User: The target is an Activator of Hsp90 ATPase homologue 1/2-like C-terminal domain-containing protein from Rothia, possibly just one domain of it, and the binder is a nanobody.

Target: MNFDFDTIALEQVLTFTHDFEATPEALYEAFTSAELLPQWFGPEGFTVPLDTVDIEVREGGPQKFVMVSEENPEFTSPVNGTFHKLVPGELIEGYEAIGVELAETHGMEEGSYFLNRTAFQKIDENTTRVTITQGPMDPAMHEMATAGWKSSFNKLNRILAA

Starting nanobody: QVQLVESGGGLVQPGGSLRLSCAASRSTLPGFFSGWYRQAPGKERESVASHLVGGETIYADSVKGRFTISRDNAKNTVYLQMNSLKPEDTAVYYCTTFLFPLPLGSWGQGTQVTVSS

Modelled complex:
Amino acid sequence: MNFDFDTIALEQVLTFTHDFEATPEALYEAFTSAELLPQWFGPEGFTVPLDTVDIEVREGGPQKFVMVSEENPEFTSPVNGTFHKLVPGELIEGYEAIGVELAETHGMEEGSYFLNRTAFQKIDENTTRVTITQGPMDPAMHEMATAGWKSSFNKLNRILAA
Amino acid sequence: QVQLVESGGGLVQPGGSLRLSCAASRSTLPGFFSGWYRQAPGKERESVASHLVGGETIYADSVKGRFTISRDNAKNTVYLQMNSLKPEDTAVYYCTTFLFPLPLGSWGQGTQVTVSS
């Protein structure tokens, strides 16, 4: 796997930031822990059943789980990710190959994949900036994708405040 | 390939009402967002109304109080009830859905709404 955002057209790369009152280490754990991630990942109205979680925090390890709609459990959104690079408290890079069913459903080529990067930067004593980078992604979808992440981050904020 | 089919557009006088529907052509996930956008001739496409799966709704200021988005998950259908229509609402209306966190969204073909006296 050649993990390089520089090979993706700039307009096809989503990037945005969000500031948390938490340490980089706490945030890194929230993104990688099989116990913590299911408590917050997914927009408001989705849950992640524990029996769907398969996370091994290592290069080439799985980051897999299924988000399920609370209002309509038939609506699910699986994440079938693979870790590429891990720098504790600093960086998570991964990718997800798009399976045949999803590719056909959305008019994409079989074997397509997208790249994800999450970076954690302490910007002052109490605040860590998280930068999300994803691509390739149609520019028309960037606003909705950001809204989805921000909605998920509302749940993360609640567990970090506890 | 998922196809979204808009219907319910048409010609209506100012002050009138229309109800737009957007149905998926197959039984597929509608995504965590379902929403309506519109594009008038010579203008950029703009967001009109959005419905999150968790029940939150978001409206453009220009349509608040006049338009209502709703969603029937059992029918995989999203609706836009448009009341008190104005000539400025004239546009092609598009529905869309977006699946989080995958950047996989779908657009419909659009339905024309024309508001004229």

How does the nanobody sit?

Advisor: All structures and outcomes here are computed predictions, not measurements. With each chain numbered sequentially, the binder's CDR3 residues 98 and 100 to 104 cover a largely hydrophobic surface that includes target F41, F114, M141 and W149. CDR1 and CDR2 meet target F46, F75 and M144, while the framework touches target T105, A140 and M141.

User: In CDR3, F100 lies among target F41, G42, P43, M67, G148, W149 and S152. Does F100V improve or worsen binding?

Advisor: It worsens predicted binding, so the starting design remains the incumbent. The mutant cannot be placed with confidence, so its contacts are unknown. Valine is probably too small to fill the pocket that holds the ring.

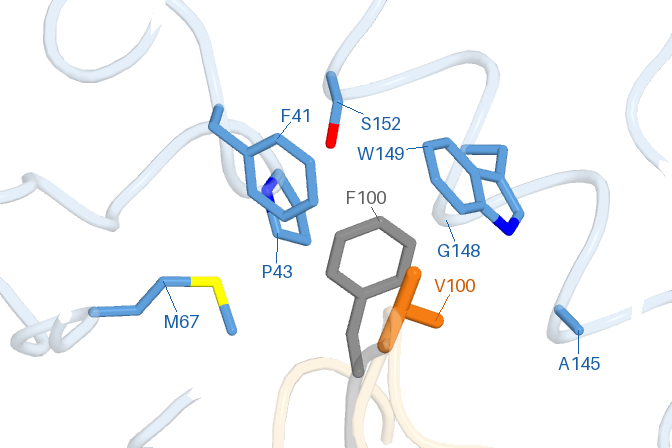
F100V near target F41, M67 and W149, with the old side chain gray, the new one orange and target residues blue. Here and below, any dashes link polar atoms that lie close in one sampled model; the description keeps to bonds found in a majority of the models.

User: R26 in CDR1 has no stable target contact, and L99 in CDR3 only grazes target S77, L102 and H106. True or false: R26M/L99R makes a weaker binder.

Advisor: False, it is predicted to be stronger and becomes the incumbent. R99 rests against target L102, and binder G54 gains a backbone hydrogen bond with target E44. M26 makes no lasting contact, so arginine's longer reach at 99 is the likelier cause, though the two are not separated here.

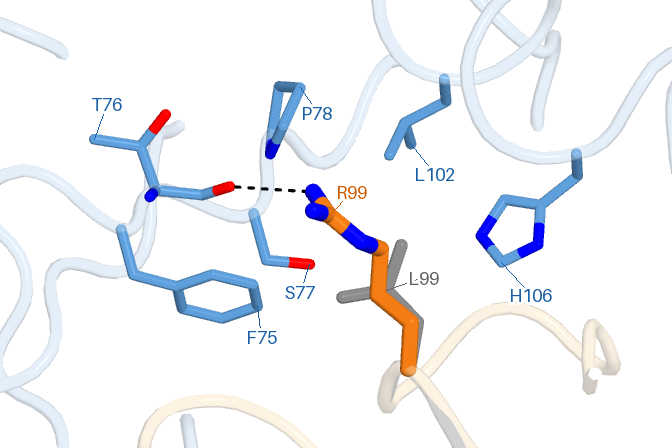
L99R with target S77, L102 and H106.

User: M26 sits clear of the target, and G105 in CDR3 brushes target H106 and M141. What happens with M26R/G105S?

Advisor: Predicted binding is roughly unchanged, and the incumbent stays. S105 leans on target M141, while R26 again finds no partner. Restoring that arginine at no evident cost suggests L99R supplies the earlier gain.

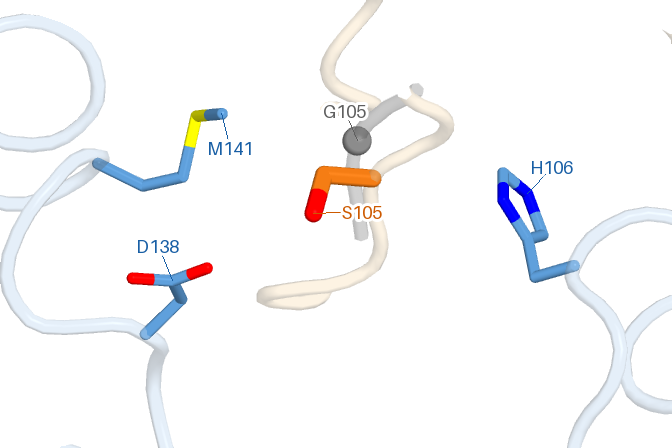
G105S with target H106, D138 and M141.

User: In the incumbent, F32 of CDR1 rests on target H106. Is the F32Y mutant a stronger binder?

Advisor: Yes, it is predicted to be stronger, and Y32 is carried forward. The ring still meets target H106 and also reaches F75, while the added hydroxyl allows a hydrogen bond to H106. Histidine offers both a flat face and polar nitrogens, which probably explains why tyrosine suits it.

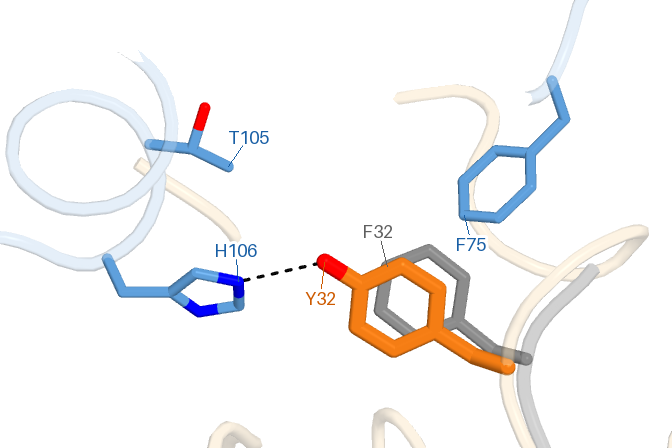
F32Y with target F75, T105 and H106.

User: Y32 has those contacts with target F75 and H106, and F100 fills the pocket by target F41, M67 and W149. Should Y32S/F100T be avoided?

Advisor: Yes, predicted binding drops sharply. The nanobody shifts on the target, with S32 against target F46 and T100 keeping only G148. Removing two aromatic rings probably costs too much packing, though their shares cannot be separated.

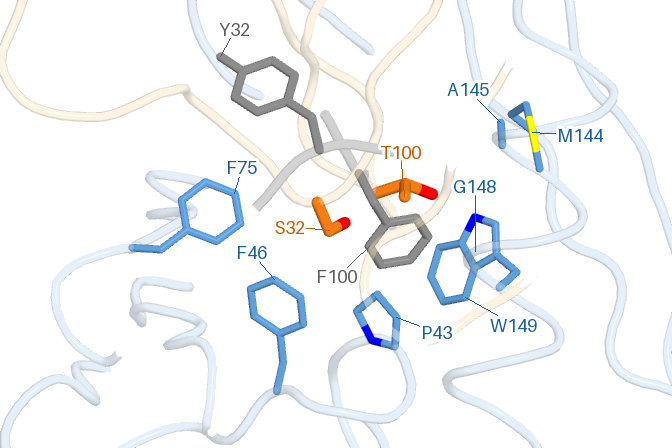
Y32S/F100T with target F46, F75, G148 and W149.

User: R99 now hydrogen-bonds to target S77 and the T76 backbone, and binder L102, also in CDR3, contacts target E96 and F114. Does R99S/L102V help or hurt?

Advisor: It hurts predicted binding. S99 hardly reaches target S77, V102 keeps only target F114, and binder Y32 loses its hold on target H106. The shorter side chains plausibly leave the loops less well supported.

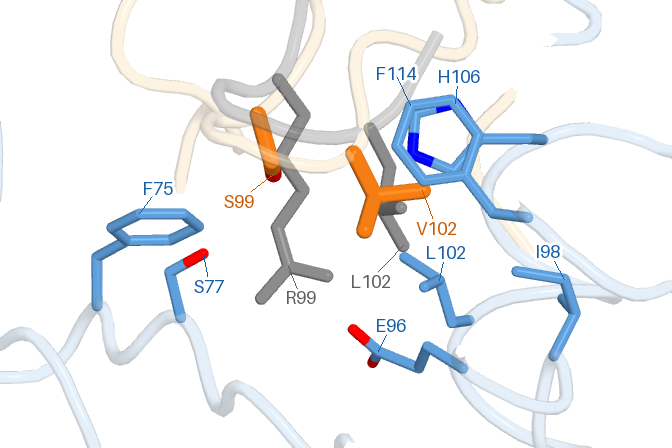
R99S/L102V with target S77, E96 and F114.

User: S34 in CDR1 skims target M144, and V53 in CDR2 sits against target G45 and F46. True or false: S34Q/V53L weakens binding.

Advisor: True, the prediction is weaker. Q34 gets no better purchase on target M144, and L53 keeps F46 but loses G45. Leucine may fit this target loop less snugly, but either mutation could be responsible.

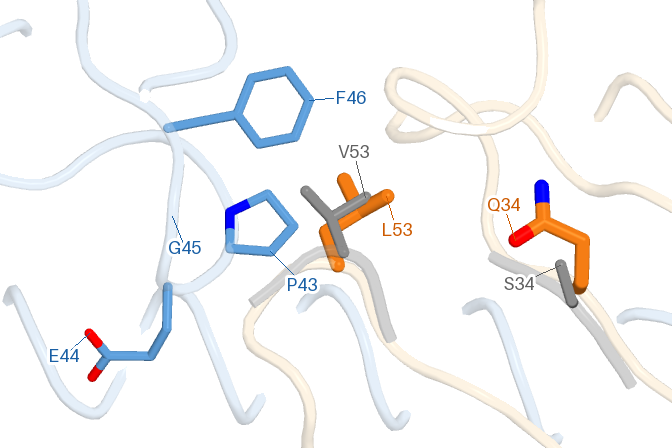
S34Q/V53L, with target P43, E44, G45 and F46 drawn.

User: Y32 bonds to target H106, and binder L102 lies on target E96 and F114. What happens if we go with Y32K/L102F?

Advisor: Predicted binding gets much weaker. F102 adds target N116, but K32 loses H106 and only brushes target F75 and T76. Hydrogen bonds from binder G54 and R99 to the target backbone also disappear. Losing the tyrosine and crowding position 102 could both contribute.

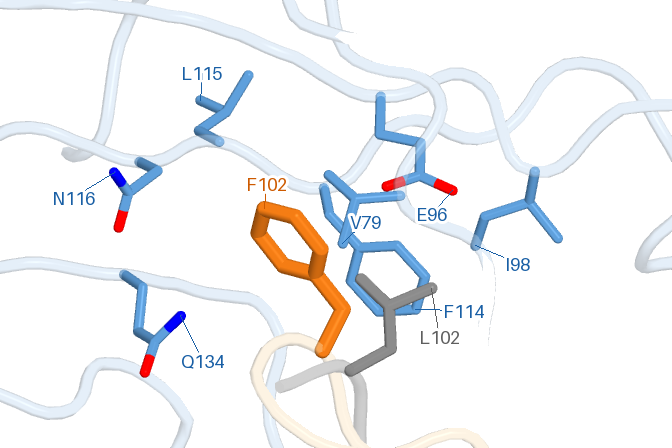
L102F with target E96, F114 and N116.

User: Is the L102T mutant, which changes only that leucine beside target E96 and F114, stronger than the incumbent?

Advisor: No, it is predicted to be equivalent, so leucine stays. T102 retains both contacts and adds a hydrogen bond to target E96. That bond may offset the smaller hydrophobic surface, suggesting this position can be polar.

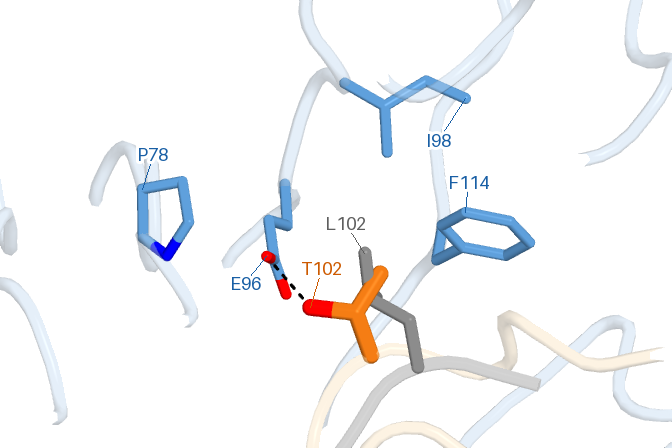
L102T with target E96, I98 and F114.

User: M26 at most grazes target T105, while Y32 engages target F75 and H106. Should M26N/Y32L be avoided?

Advisor: Yes, binding is expected to drop. N26 has no stable contact, L32 scarcely meets target F75, and binder R99 loses its hydrogen bonds to target T76 and S77. Leucine has neither ring nor hydroxyl for target H106, making it the likelier cause.

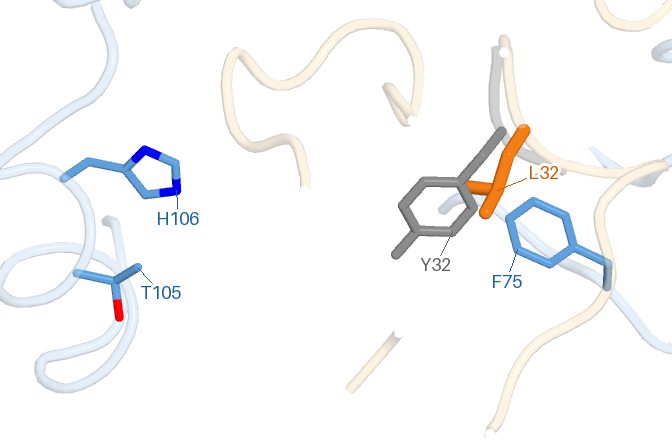
Y32L with target F75, T105 and H106.

User: R99 bonds to target T76 and S77 and rests on target L102. Does R99T alone improve or worsen binding?

Advisor: It worsens predicted binding. T99 only brushes target S77, and binder Y32 again loses target H106, as it does in the mutant carrying R99S. Arginine seems to supply hydrogen bonds beyond a short side chain's reach, and may also help position the tyrosine.

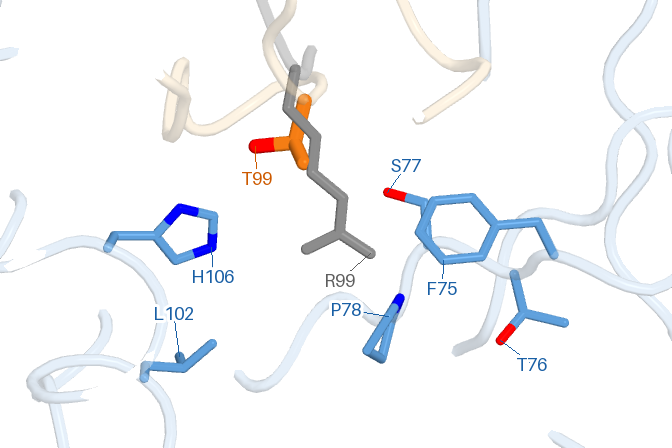
R99T with target T76, S77, L102 and H106.

User: G31 in CDR1 makes only glancing contact with target F46 and F75, and binder L102 lies against target E96 and F114. True or false: G31T/L102S makes a weaker binder.

Advisor: False, it is predicted to be stronger, and both mutations join the incumbent. T31 nestles against target F46, F75 and T76, and S102 hydrogen-bonds to target E96 while keeping F114. Binder R99 trades its bond to the target T76 backbone for one to P78 and forms a salt bridge with target E96. Threonine probably fills a gap and serine may make room for the arginine, but neither is tested alone.

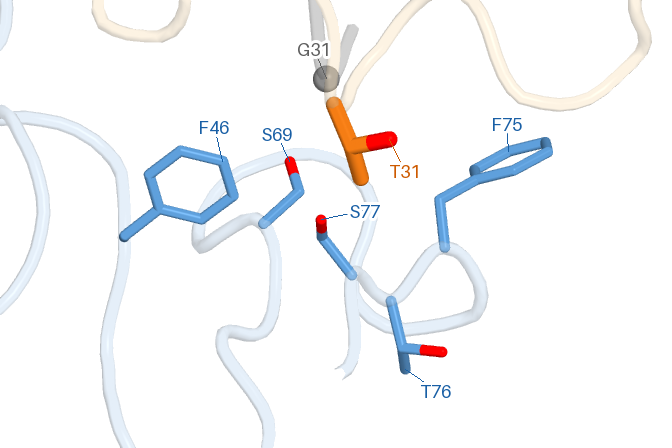
G31T with target F46, F75 and T76.

User: F100 occupies the pocket by target F41, M67 and W149, and S106 in CDR3 skims target H106. What happens with F100W/S106R?

Advisor: Very little changes in predicted binding, so the incumbent stays. W100 reaches more of the pocket and hydrogen-bonds to the target A145 backbone, while R106 remains peripheral. The pocket apparently accepts a larger aromatic, though the extra contacts bring this pair no evident gain.

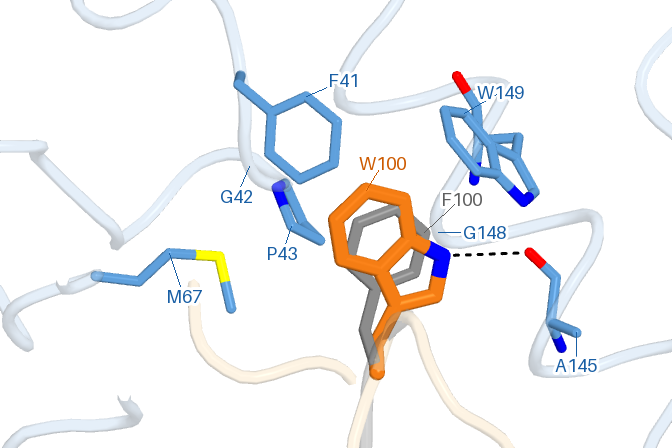
F100W with target F41, M67, A145 and W149.

User: T31 contacts target F46, F75 and T76, and binder S106 is marginal beside target H106. Is the T31S/S106T mutant stronger?

Advisor: No, it is predicted to be weaker. T106 gains a hydrogen bond to target H106, but S31 only grazes the three residues that threonine rests on. This points to threonine's methyl group as useful packing against the target's rings, although the second mutation leaves some doubt.

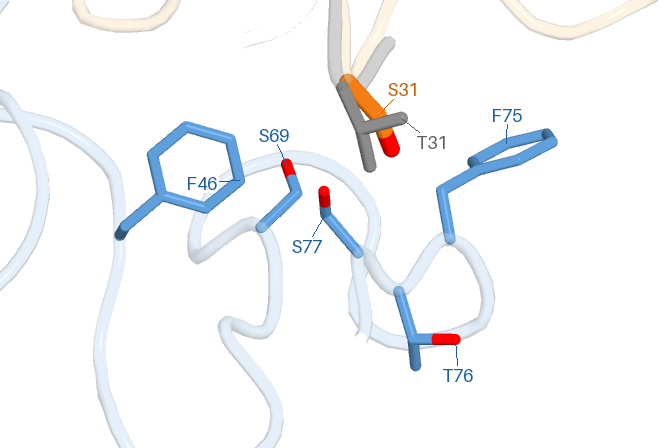
T31S with target F46, F75 and T76.

User: Y32 hydrogen-bonds to target H106, and S102 to target E96. Should Y32R/S102Y be avoided?

Advisor: Yes, modelled binding falls. Y102 still bonds to target E96 and touches F114, but R32 finds no stable partner. Losing the contact between tyrosine and histidine is a likely cause, though bulk at 102 may also matter.

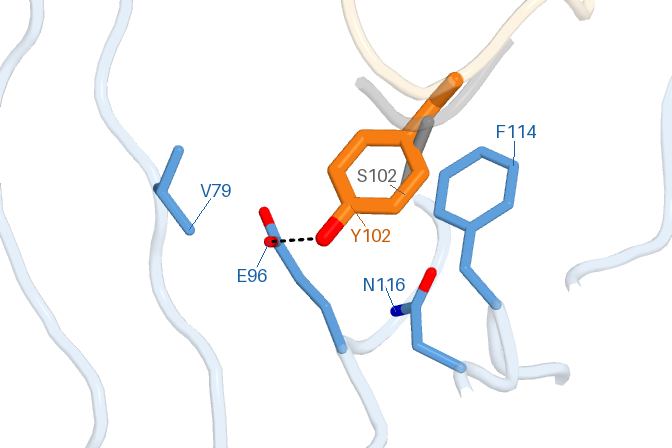
S102Y with target V79, E96, F114 and N116.

User: V53 still sits against target G45 and F46. Does V53L by itself improve or worsen binding?

Advisor: It worsens predicted binding. L53 keeps target F46 but exchanges G45 for P43. Compact valine probably fits this loop better, and leucine alone could account for the earlier S34Q/V53L result.

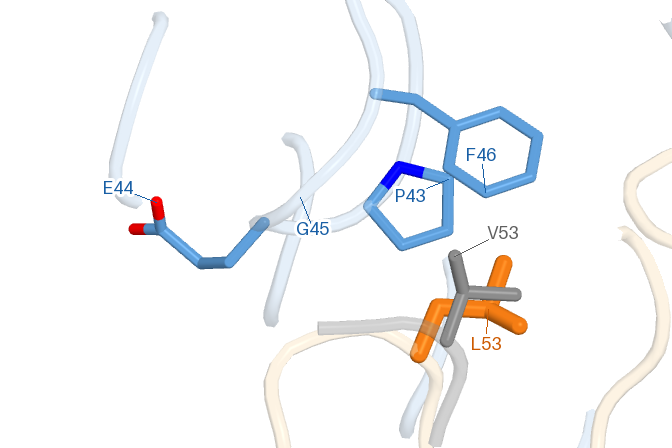
V53L with target P43, G45 and F46.

User: F33 in CDR1 touches target P43, M144 and G148, and P103 in CDR3 touches target F114 and M137. True or false: F33A/P103G weakens binding.

Advisor: False, predicted binding strengthens, and this mutant becomes the incumbent. A33 keeps only target M144, and G103 just brushes target M137 and M141. Elsewhere, binder Q1 gains a backbone hydrogen bond with target E104, and binder S27 meets target F75. The local contacts do not explain the gain; less bulk or a more flexible CDR3 might let the nanobody settle better.

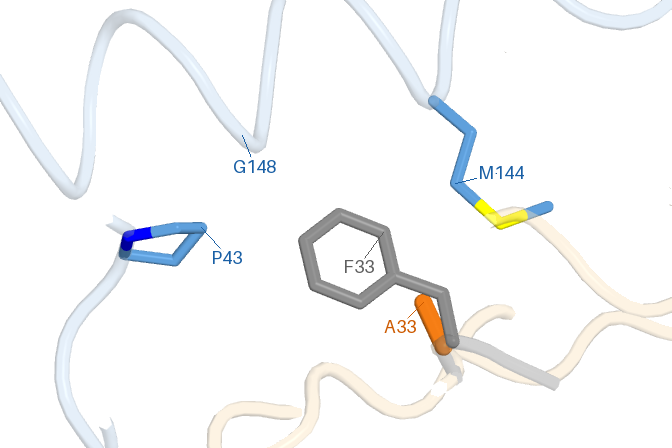
F33A with target P43, M144 and G148.

User: In CDR3, P101 contacts target F41 and W149, with a backbone hydrogen bond to Q134. L104 lies among target I98, L102, H106, M108 and F114. What happens with P101I/L104A?

Advisor: Predicted binding gets weaker. I101 adds target F114 but loses the Q134 bond, and A104 keeps only target H106 and M108. Binder R99 and S102 both lose their bonds to target E96. Proline may shape the loop while leucine fills a hydrophobic patch, and either loss could unsettle CDR3.

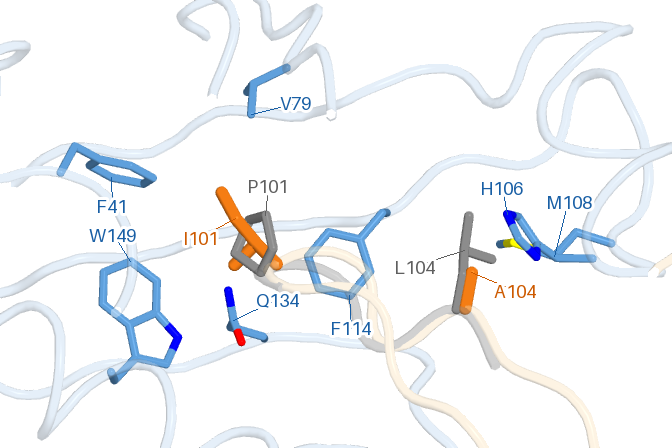
P101I/L104A with target F41, M108, F114 and W149.

User: Which design is best overall?

Advisor: The incumbent carrying R26M/G31T/F32Y/F33A/L99R/L102S/P103G. It is predicted to bind far better than the start, with a confidently modelled interface.

Its sequence is: QVQLVESGGGLVQPGGSLRLSCAASMSTLPTYASGWYRQAPGKERESVASHLVGGETIYADSVKGRFTISRDNAKNTVYLQMNSLKPEDTAVYYCTTFRFPSGLGSWGQGTQVTVSS

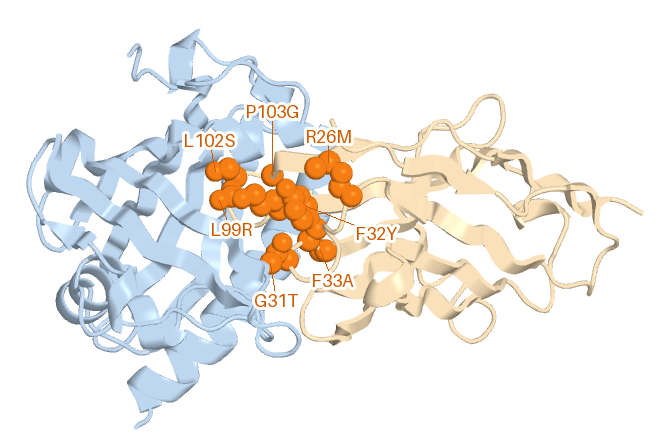
The final complex, with the target pale blue, the binder pale orange and side chains that differ from the start as orange spheres.

User: What does this target want from a binder?

Advisor: The predictions favor a hydrophobic CDR3 core with well-placed polar partners around it. Binder position 100 needs a large aromatic for the pocket by target F41, M67 and W149. P101 and L104 are worth keeping, though they are only tested together. Arginine at 99 reaches target S77, P78 and E96, and a small hydroxyl side chain at 102 can share E96.

In CDR1, they favor threonine at 31 against target F46 and F75, and tyrosine at 32 for target H106. In CDR2, valine at 53 suits target G45 and F46. Alanine at 33 and glycine at 103 are favored as a pair.

They argue against shortening binder 99, shrinking 100 or putting leucine at 53. Every mutant that replaces Y32 also fares worse, although each carries a second mutation. Extra contacts alone are a poor guide, since tryptophan at 100 makes more of them with no predicted gain.